# Reshaping a nanobody against nuclear mitotic apparatus protein 1

The target was a simian nuclear mitotic apparatus protein 1, possibly just one domain of it, and the binder was a 116-residue nanobody. Every structure and binding outcome here came from computation, not measurement.

Target sequence: MTIHATRGAALLSWVNSLHVADPVEAILQLQDCSIFIKIIDRIHGTEEGQQILQQPVPERLDFVCSFLQKNRKHPSSPECLVSAQKVLEGSELELAKMTMLLLYHSTVSSKSPRDWEQFEYKIQAELAVILKFVLDHEDGLNLNEDLENFLQKAQGRVGAQENCVVK

Starting nanobody: QVQLQESGGGLVQAGGSLRLSCVASGRNISDDAHVWFRQAPGKERKFVAAIISGLTIYAESVKGRFTISRDNAKNTVHLQMNSLKPEDTAVYYCHSTDSRNGEEYWGKGTQVTVSS

Folding the sequences together gives this model.
Amino acid sequence: MTIHATRGAALLSWVNSLHVADPVEAILQLQDCSIFIKIIDRIHGTEEGQQILQQPVPERLDFVCSFLQKNRKHPSSPECLVSAQKVLEGSELELAKMTMLLLYHSTVSSKSPRDWEQFEYKIQAELAVILKFVLDHEDGLNLNEDLENFLQKAQGRVGAQENCVVK
Amino acid sequence: QVQLQESGGGLVQAGGSLRLSCVASGRNISDDAHVWFRQAPGKERKFVAAIISGLTIYAESVKGRFTISRDNAKNTVHLQMNSLKPEDTAVYYCHSTDSRNGEEYWGKGTQVTVSS
């Protein structure tokens, strides 16, 4: 139940480059949502999240989930992007999914991805792959499944097609 | 066999312009994520610009001066470089990633030299 290593590393590098908190070394450290809320404030250019940071984690999570749902490219989609239960249970996959969606929203805002210049080129290339995936699949009917499969997929080993459907 | 070939580099005076092209052969790259990187002498390879579907992303150091674009009919990605500075001197590399399987492709690079 592991995140594709290169993708996880790229997401953490991006988060740490924002300097909104002390650096984190693992995706699970994002579970309390404090960094997510600070990223959302940066996207909006506001301090709205400061009051939310003083609340218990379920309230923080509601704030983040509301942001992700309201800011979907096609908000009429009935699919809920984030499972609060999975986040509270410590799902690294769910946290990585939230992180890649916030990378997308941060990048499409008026803010430049200035943080990208400070990365090694392999991290920069992987961030482009991640953004391409979100852009290609945001309109899809099975977005959650697609995001989860992408985050777990090992390049070259899984190829363009997974043949085993009985798993 | 897939190949990416950069062209359009050269020697230019500060303040001048160049247009780089990256032409692909062996596959259609219209749906790929495309990134231009550059590597200055003695330095690490660094991000310049990306075009990902309709989204364009620029390094802060080139924002407002460089424009990345795609010409799908010619299977080509361009980098228009205006207001060039000596600091832009580098080998510029085209990079493309197949969105279906994640395969990465690199060009061999083209030299850009900006003299003061």

Numbering runs sequentially along each chain, with no antibody scheme. The starting design lay along the target helix spanning Y121 to D136. Framework residues F37, R45, F47 and W106 covered the end around target Y121 and Q124, while CDR2 held the other end near target L131, L135 and D136 and reached the loop carrying target W116 and E117. All three CDRs converged on target K132.

## 1. D31M/S53I

In CDR1, the backbone of D31 hydrogen-bonded to target K132, and in CDR2, S53 hydrogen-bonded to target K132 and D136. When D31M/S53I was modeled, the complex was destabilized, and the starting design remained the running best. No reliable pose emerged. Isoleucine cannot replace the serine hydroxyl beside charged partners, which may have been the cost, though D31M could also have contributed.

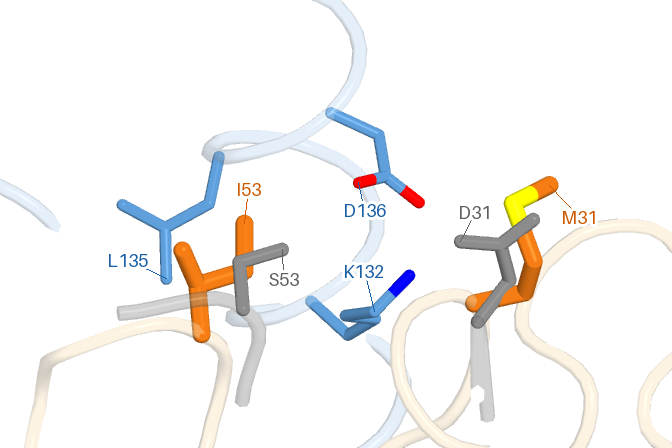
D31M and S53I near target K132, L135 and D136, with old side chains in gray, new ones in orange and target residues in blue. The close-ups each come from a single predicted structure, whose polar contacts are dashed; only those that persist from model to model count as bonds in the text.

## 2. A59Y/G102E

A59 in CDR2 rested against target E117, while G102 in CDR3 had no lasting contact. The A59Y/G102E pair was predicted to leave affinity about the same and was not kept. Y59 still leaned on E117, and E102 gained a hydrogen bond to target H4 and a salt bridge to target R7. However, binder S61 lost its hydrogen bond to E117, so gains and losses may have canceled.

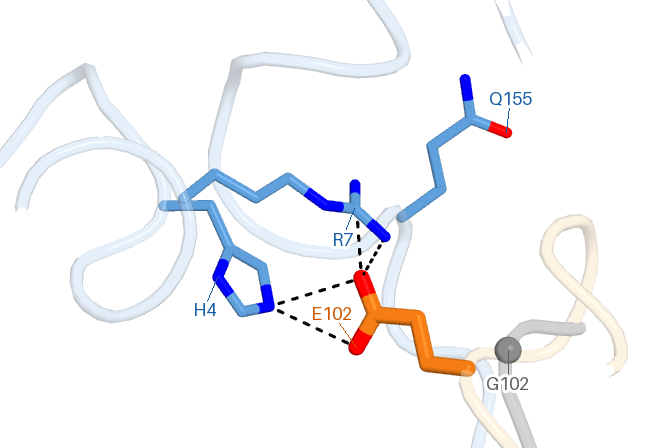
G102E with target H4, R7 and Q155.

## 3. I57Y/G102L

I57 in CDR2 packed against target T107, P113 and W116, and G102 was still free. For the I57Y/G102L variant, predicted binding deteriorated, and the design was dropped. Its placement was uncertain. Tyrosine may have been too large for the isoleucine's niche, or leucine poorly suited to the polar surroundings of target H4 and R7.

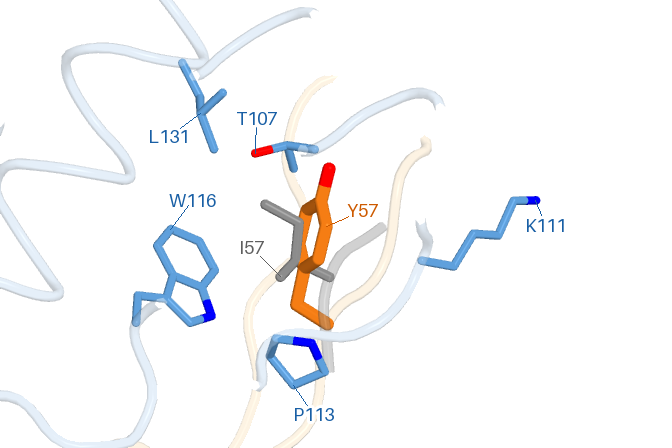
I57Y with target T107, K111, P113, W116 and L131.

## 4. I52A/S53T

I52 in CDR2 lay across target A128, L131, K132 and L135, next to S53 and its hydrogen bonds. When I52A/S53T was modeled, the complex was stabilized, and this design became the running best.

The pose shifted. A52 retained contact with L131 and K132, while T53 kept the hydrogen bond to D136 and packed against L135. In CDR1, A33 gained contact with target V129, and the backbone bond to K132 passed from D31 to S30. Less bulk at 52 perhaps let the loops settle against the helix, with threonine adding a methyl without sacrificing the hydroxyl. Neither substitution was tested alone.

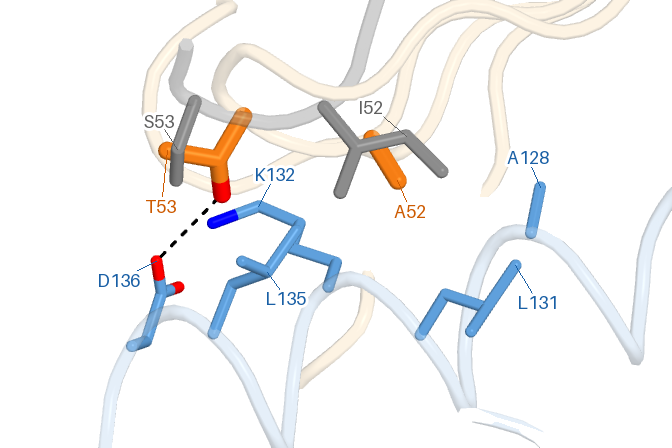
I52A and S53T with target A128, L131, K132, L135 and D136.

## 5. S99N

S99 in CDR3 sat against target K132. The S99N substitution was predicted to compromise affinity severely and was discarded. With no dependable pose, the cause is uncertain, but the longer, polar amide may have fitted badly against the lysine's hydrocarbon stem.

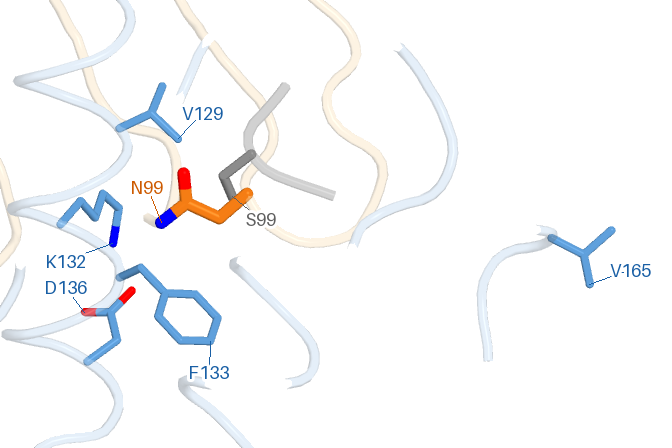
S99N with target V129, K132, F133, D136 and V165.

## 6. I57L/A59R

In the running best, binder I57 packed against target W116, and A59 against target E117. For the I57L/A59R variant, predicted binding deteriorated sharply, so neither substitution was retained. The model could not place the nanobody with confidence. Leucine branches differently from isoleucine, and arginine is far longer than alanine, so either might have disturbed the fit against this target loop.

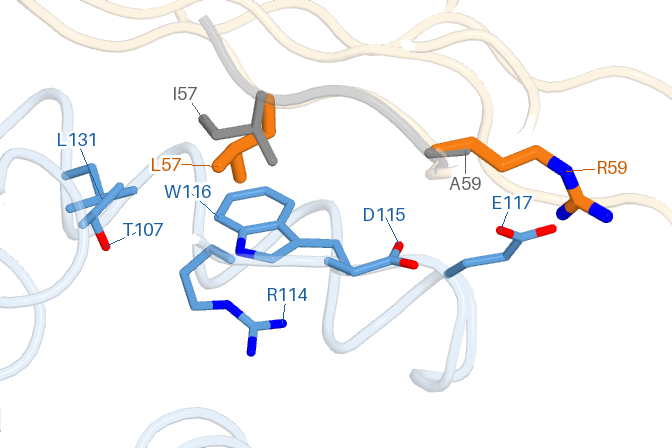
I57L and A59R laid onto the earlier design's pose, with target T107, R114, D115, W116, E117 and L131.

## 7. D32E/R100G

D32 in CDR1 only grazed target K132, and R100 in CDR3 had no regular partner. When D32E/R100G was modeled, the complex was strongly destabilized, and the design was set aside. No clear pose was found, and such sparse starting contacts explain little. Glycine might have made CDR3 too flexible.

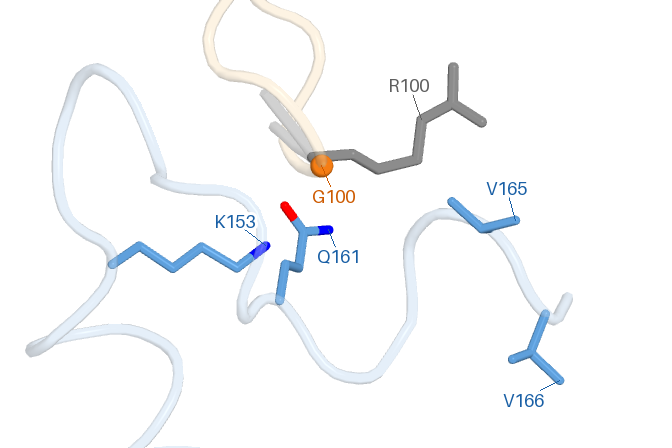
R100G with target K153, Q161, V165 and V166.

## 8. A50L/E104F

A50 in CDR2 lightly touched target W116 and A128, while E104 in CDR3 formed a salt bridge with target K122. The A50L/E104F pair greatly compromised predicted affinity and was not adopted. The binding mode was unresolved. Phenylalanine necessarily gave up the charge pair, and leucine may have crowded a space that suited alanine.

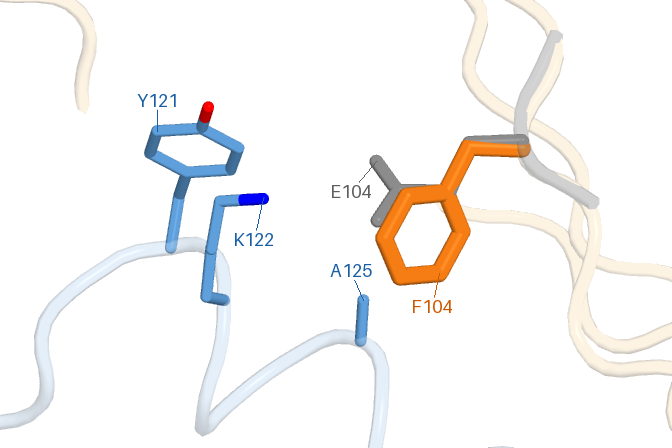
E104F laid onto the earlier design's pose, with target Y121, K122 and A125.

## 9. R100D

This design reversed the charge of binder R100, which had no persistent target contact. For the R100D variant, binding was predicted to deteriorate greatly, leaving the running best unchanged. D100 brushed target K153, binder I57 regained target T107, and the backbone bond to target K132 returned from S30 to D31. These small rearrangements do not explain so large a loss.

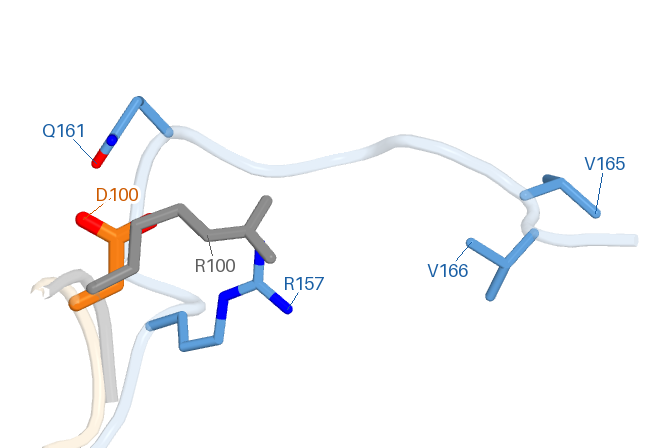
R100D with target R157, Q161, V165 and V166.

## 10. S99T

Binder S99, lying against target K132, was changed to threonine. When S99T was modeled, the complex was stabilized, making this the new running best. T99 kept the contact with K132 and also packed against target V129. The added methyl probably reached the valine, extending nonpolar contact while keeping the side chain compact, which asparagine could not do.

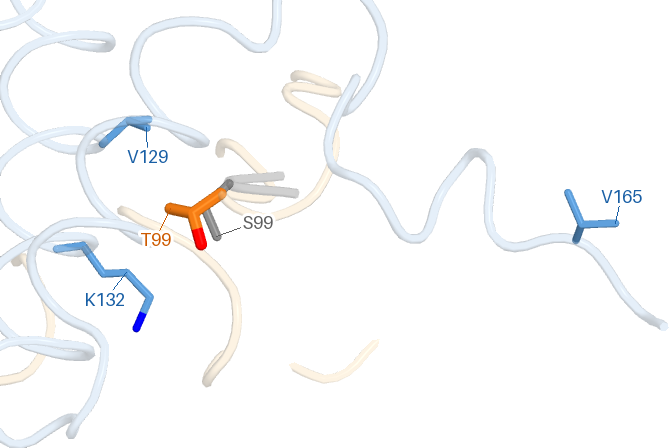
S99T with target V129, K132 and V165.

## 11. S30I/L55N

The backbone of binder S30 hydrogen-bonded to target K132, and L55 in CDR2 nestled among target T107, V108, L131 and L135. The S30I/L55N pair was predicted to compromise affinity heavily and was rejected. I30 made no sustained contact, and N55 retained only L135. A polar amide is a poor match for this largely hydrophobic patch, although the lost CDR1 bond may also have mattered.

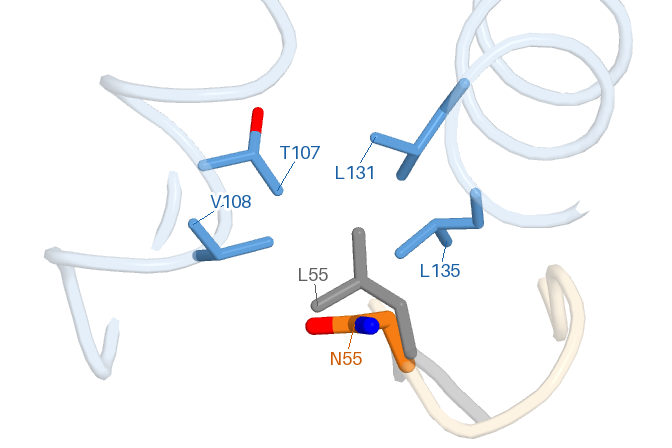
L55N with target T107, V108, L131 and L135.

## 12. D31E

By now binder D31 made only glancing contact with target K132. For the D31E variant, predicted binding deteriorated steeply, and aspartate stayed. There was no trustworthy pose, and the contacts do not explain why an extra methylene mattered so much. Aspartate may have helped shape CDR1.

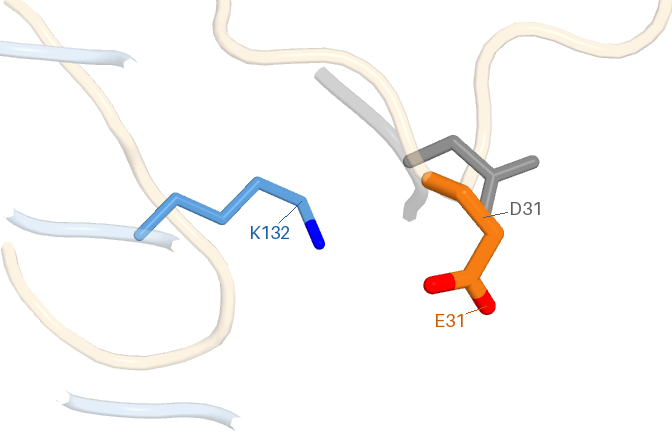
D31E with target K132.

## 13. A52E/T53V

Binder A52 packed against target L131 and K132, while T53 touched target L135 and hydrogen-bonded to target K132 and D136. When A52E/T53V was modeled, the complex was badly destabilized, and both substitutions were discarded. The nanobody found no convincing position. Valine has threonine's shape without its hydroxyl, and glutamate would press a charge against L131. Either could account for the loss.

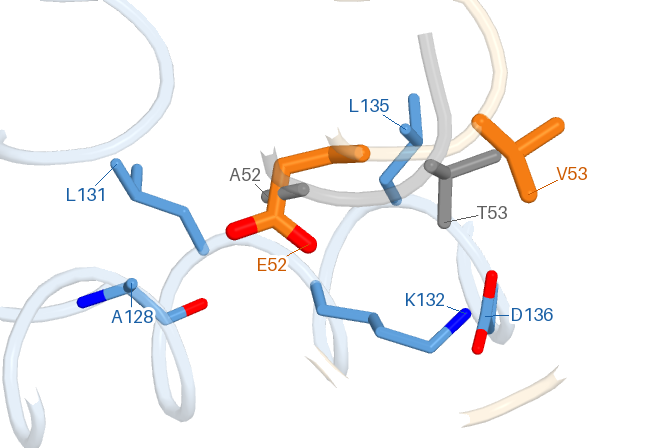
A52E and T53V with target A128, L131, K132, L135 and D136.

## 14. D32L/G102D

Binder D32 skimmed target K132, and G102 remained without a stable partner. The D32L/G102D pair boosted predicted affinity and became the running best.

L32 still made only slight contact with K132, and binder T53 lost its hydrogen bond to that lysine. D102, however, hydrogen-bonded to target H4 and formed a salt bridge with target R7. That anchor is the most visible explanation, but glutamate made similar contacts in design 2 without a net gain. The shorter acid, the different background or L32 could have made the difference.

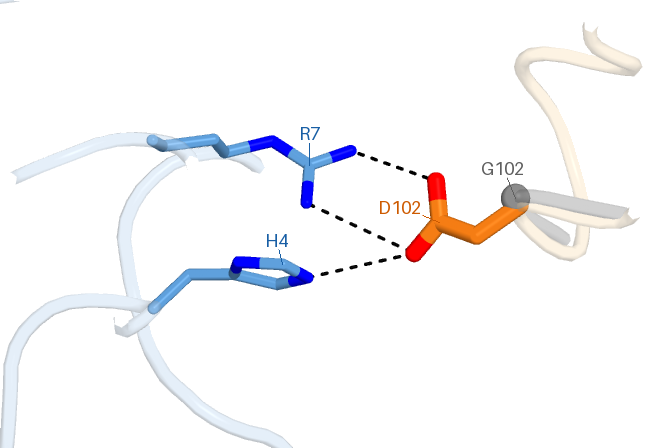
G102D with target H4 and R7.

## 15. A33G

A33 in CDR1 packed against target A128 and V129. For the A33G variant, predicted binding deteriorated drastically, so alanine was retained. No well-defined pose remained. Removing the methyl probably left a gap against the helix, and glycine may also have loosened the loop.

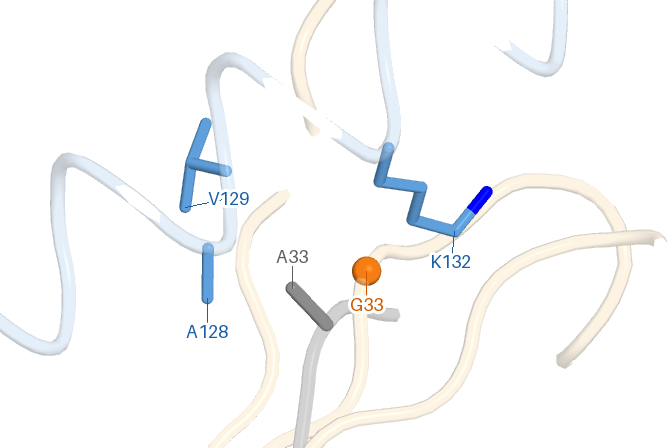
A33G with target A128, V129 and K132.

## 16. N28S/A52L

N28 in CDR1 had no consistent target contact, and A52 sat against target L131 and K132. When N28S/A52L was modeled, the complex was destabilized, and the running best stood.

S28 likewise stayed clear, while L52 added target A128. Binder F37, T53 and T56 gained contacts with target Q124, K132 and R114, respectively, but binder L55 lost target L131 and E104 lost its salt bridge to target K122. Bulk at 52 may have nudged the nanobody out of its better seating, though N28S cannot be excluded.

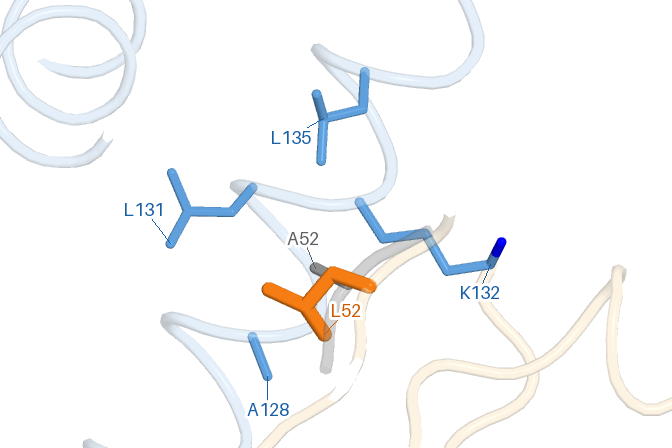
A52L with target A128, L131, K132 and L135.

## 17. L32D/A59R

Binder L32 lay at the fringe of target K132, and A59 against target E117. The L32D/A59R pair was predicted to compromise affinity severely and was not kept.

D32 stayed peripheral, while R59 formed a salt bridge with E117. Yet binder S61, S30 and E104 lost their hydrogen bonds to target E117, K132 and Y121, respectively. Arginine may have gained its charge pair by upsetting the wider fit, or leucine at 32 may have mattered more than its contacts suggested.

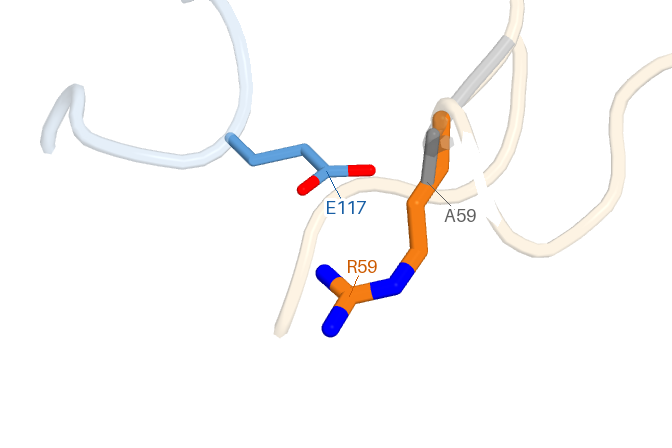
A59R with target E117.

## What the target wants

The best design overall was design 14, carrying D32L/I52A/S53T/S99T/G102D. It was predicted to bind far better than the start, with a confidently modeled interface.

Final nanobody: QVQLQESGGGLVQAGGSLRLSCVASGRNISDLAHVWFRQAPGKERKFVAAIATGLTIYAESVKGRFTISRDNAKNTVHLQMNSLKPEDTAVYYCHSTDTRNDEEYWGKGTQVTVSS

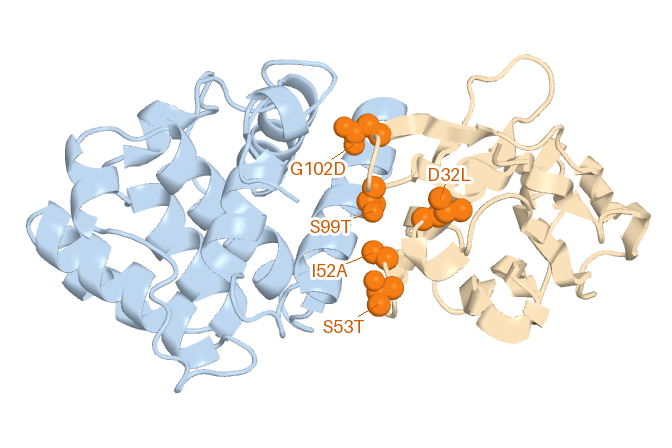
The whole final complex, with the target in pale blue, the binder in pale orange and side chains that differ from the start as orange spheres.

The predictions favor compact side chains against the target helix from A128 to K132: alanine at binder positions 33 and 52, and threonine at 99. Only 33 and 99 were tested singly. Hydrophobic residues flank this core, with binder L55 on the target's V108, L131 and L135 patch, I57 on target W116, and framework F37, F47 and W106 around target W116, Y121 and Q124.

The favored polar anchors are a hydroxyl at binder 53 for target D136, S61 for target E117, the S30 backbone for target K132, and acids at 102 and 104 for target R7 and K122.

The models argue against glycine at 33, asparagine at 99, glutamate at 31 and aspartate at 100, even though the last two positions scarcely touched the target. Paired substitutions also caution against bulk at 52, losing the hydroxyl at 53, polarity at 55 and arginine at 59. A new salt bridge did not ensure better predicted binding when existing contacts were lost.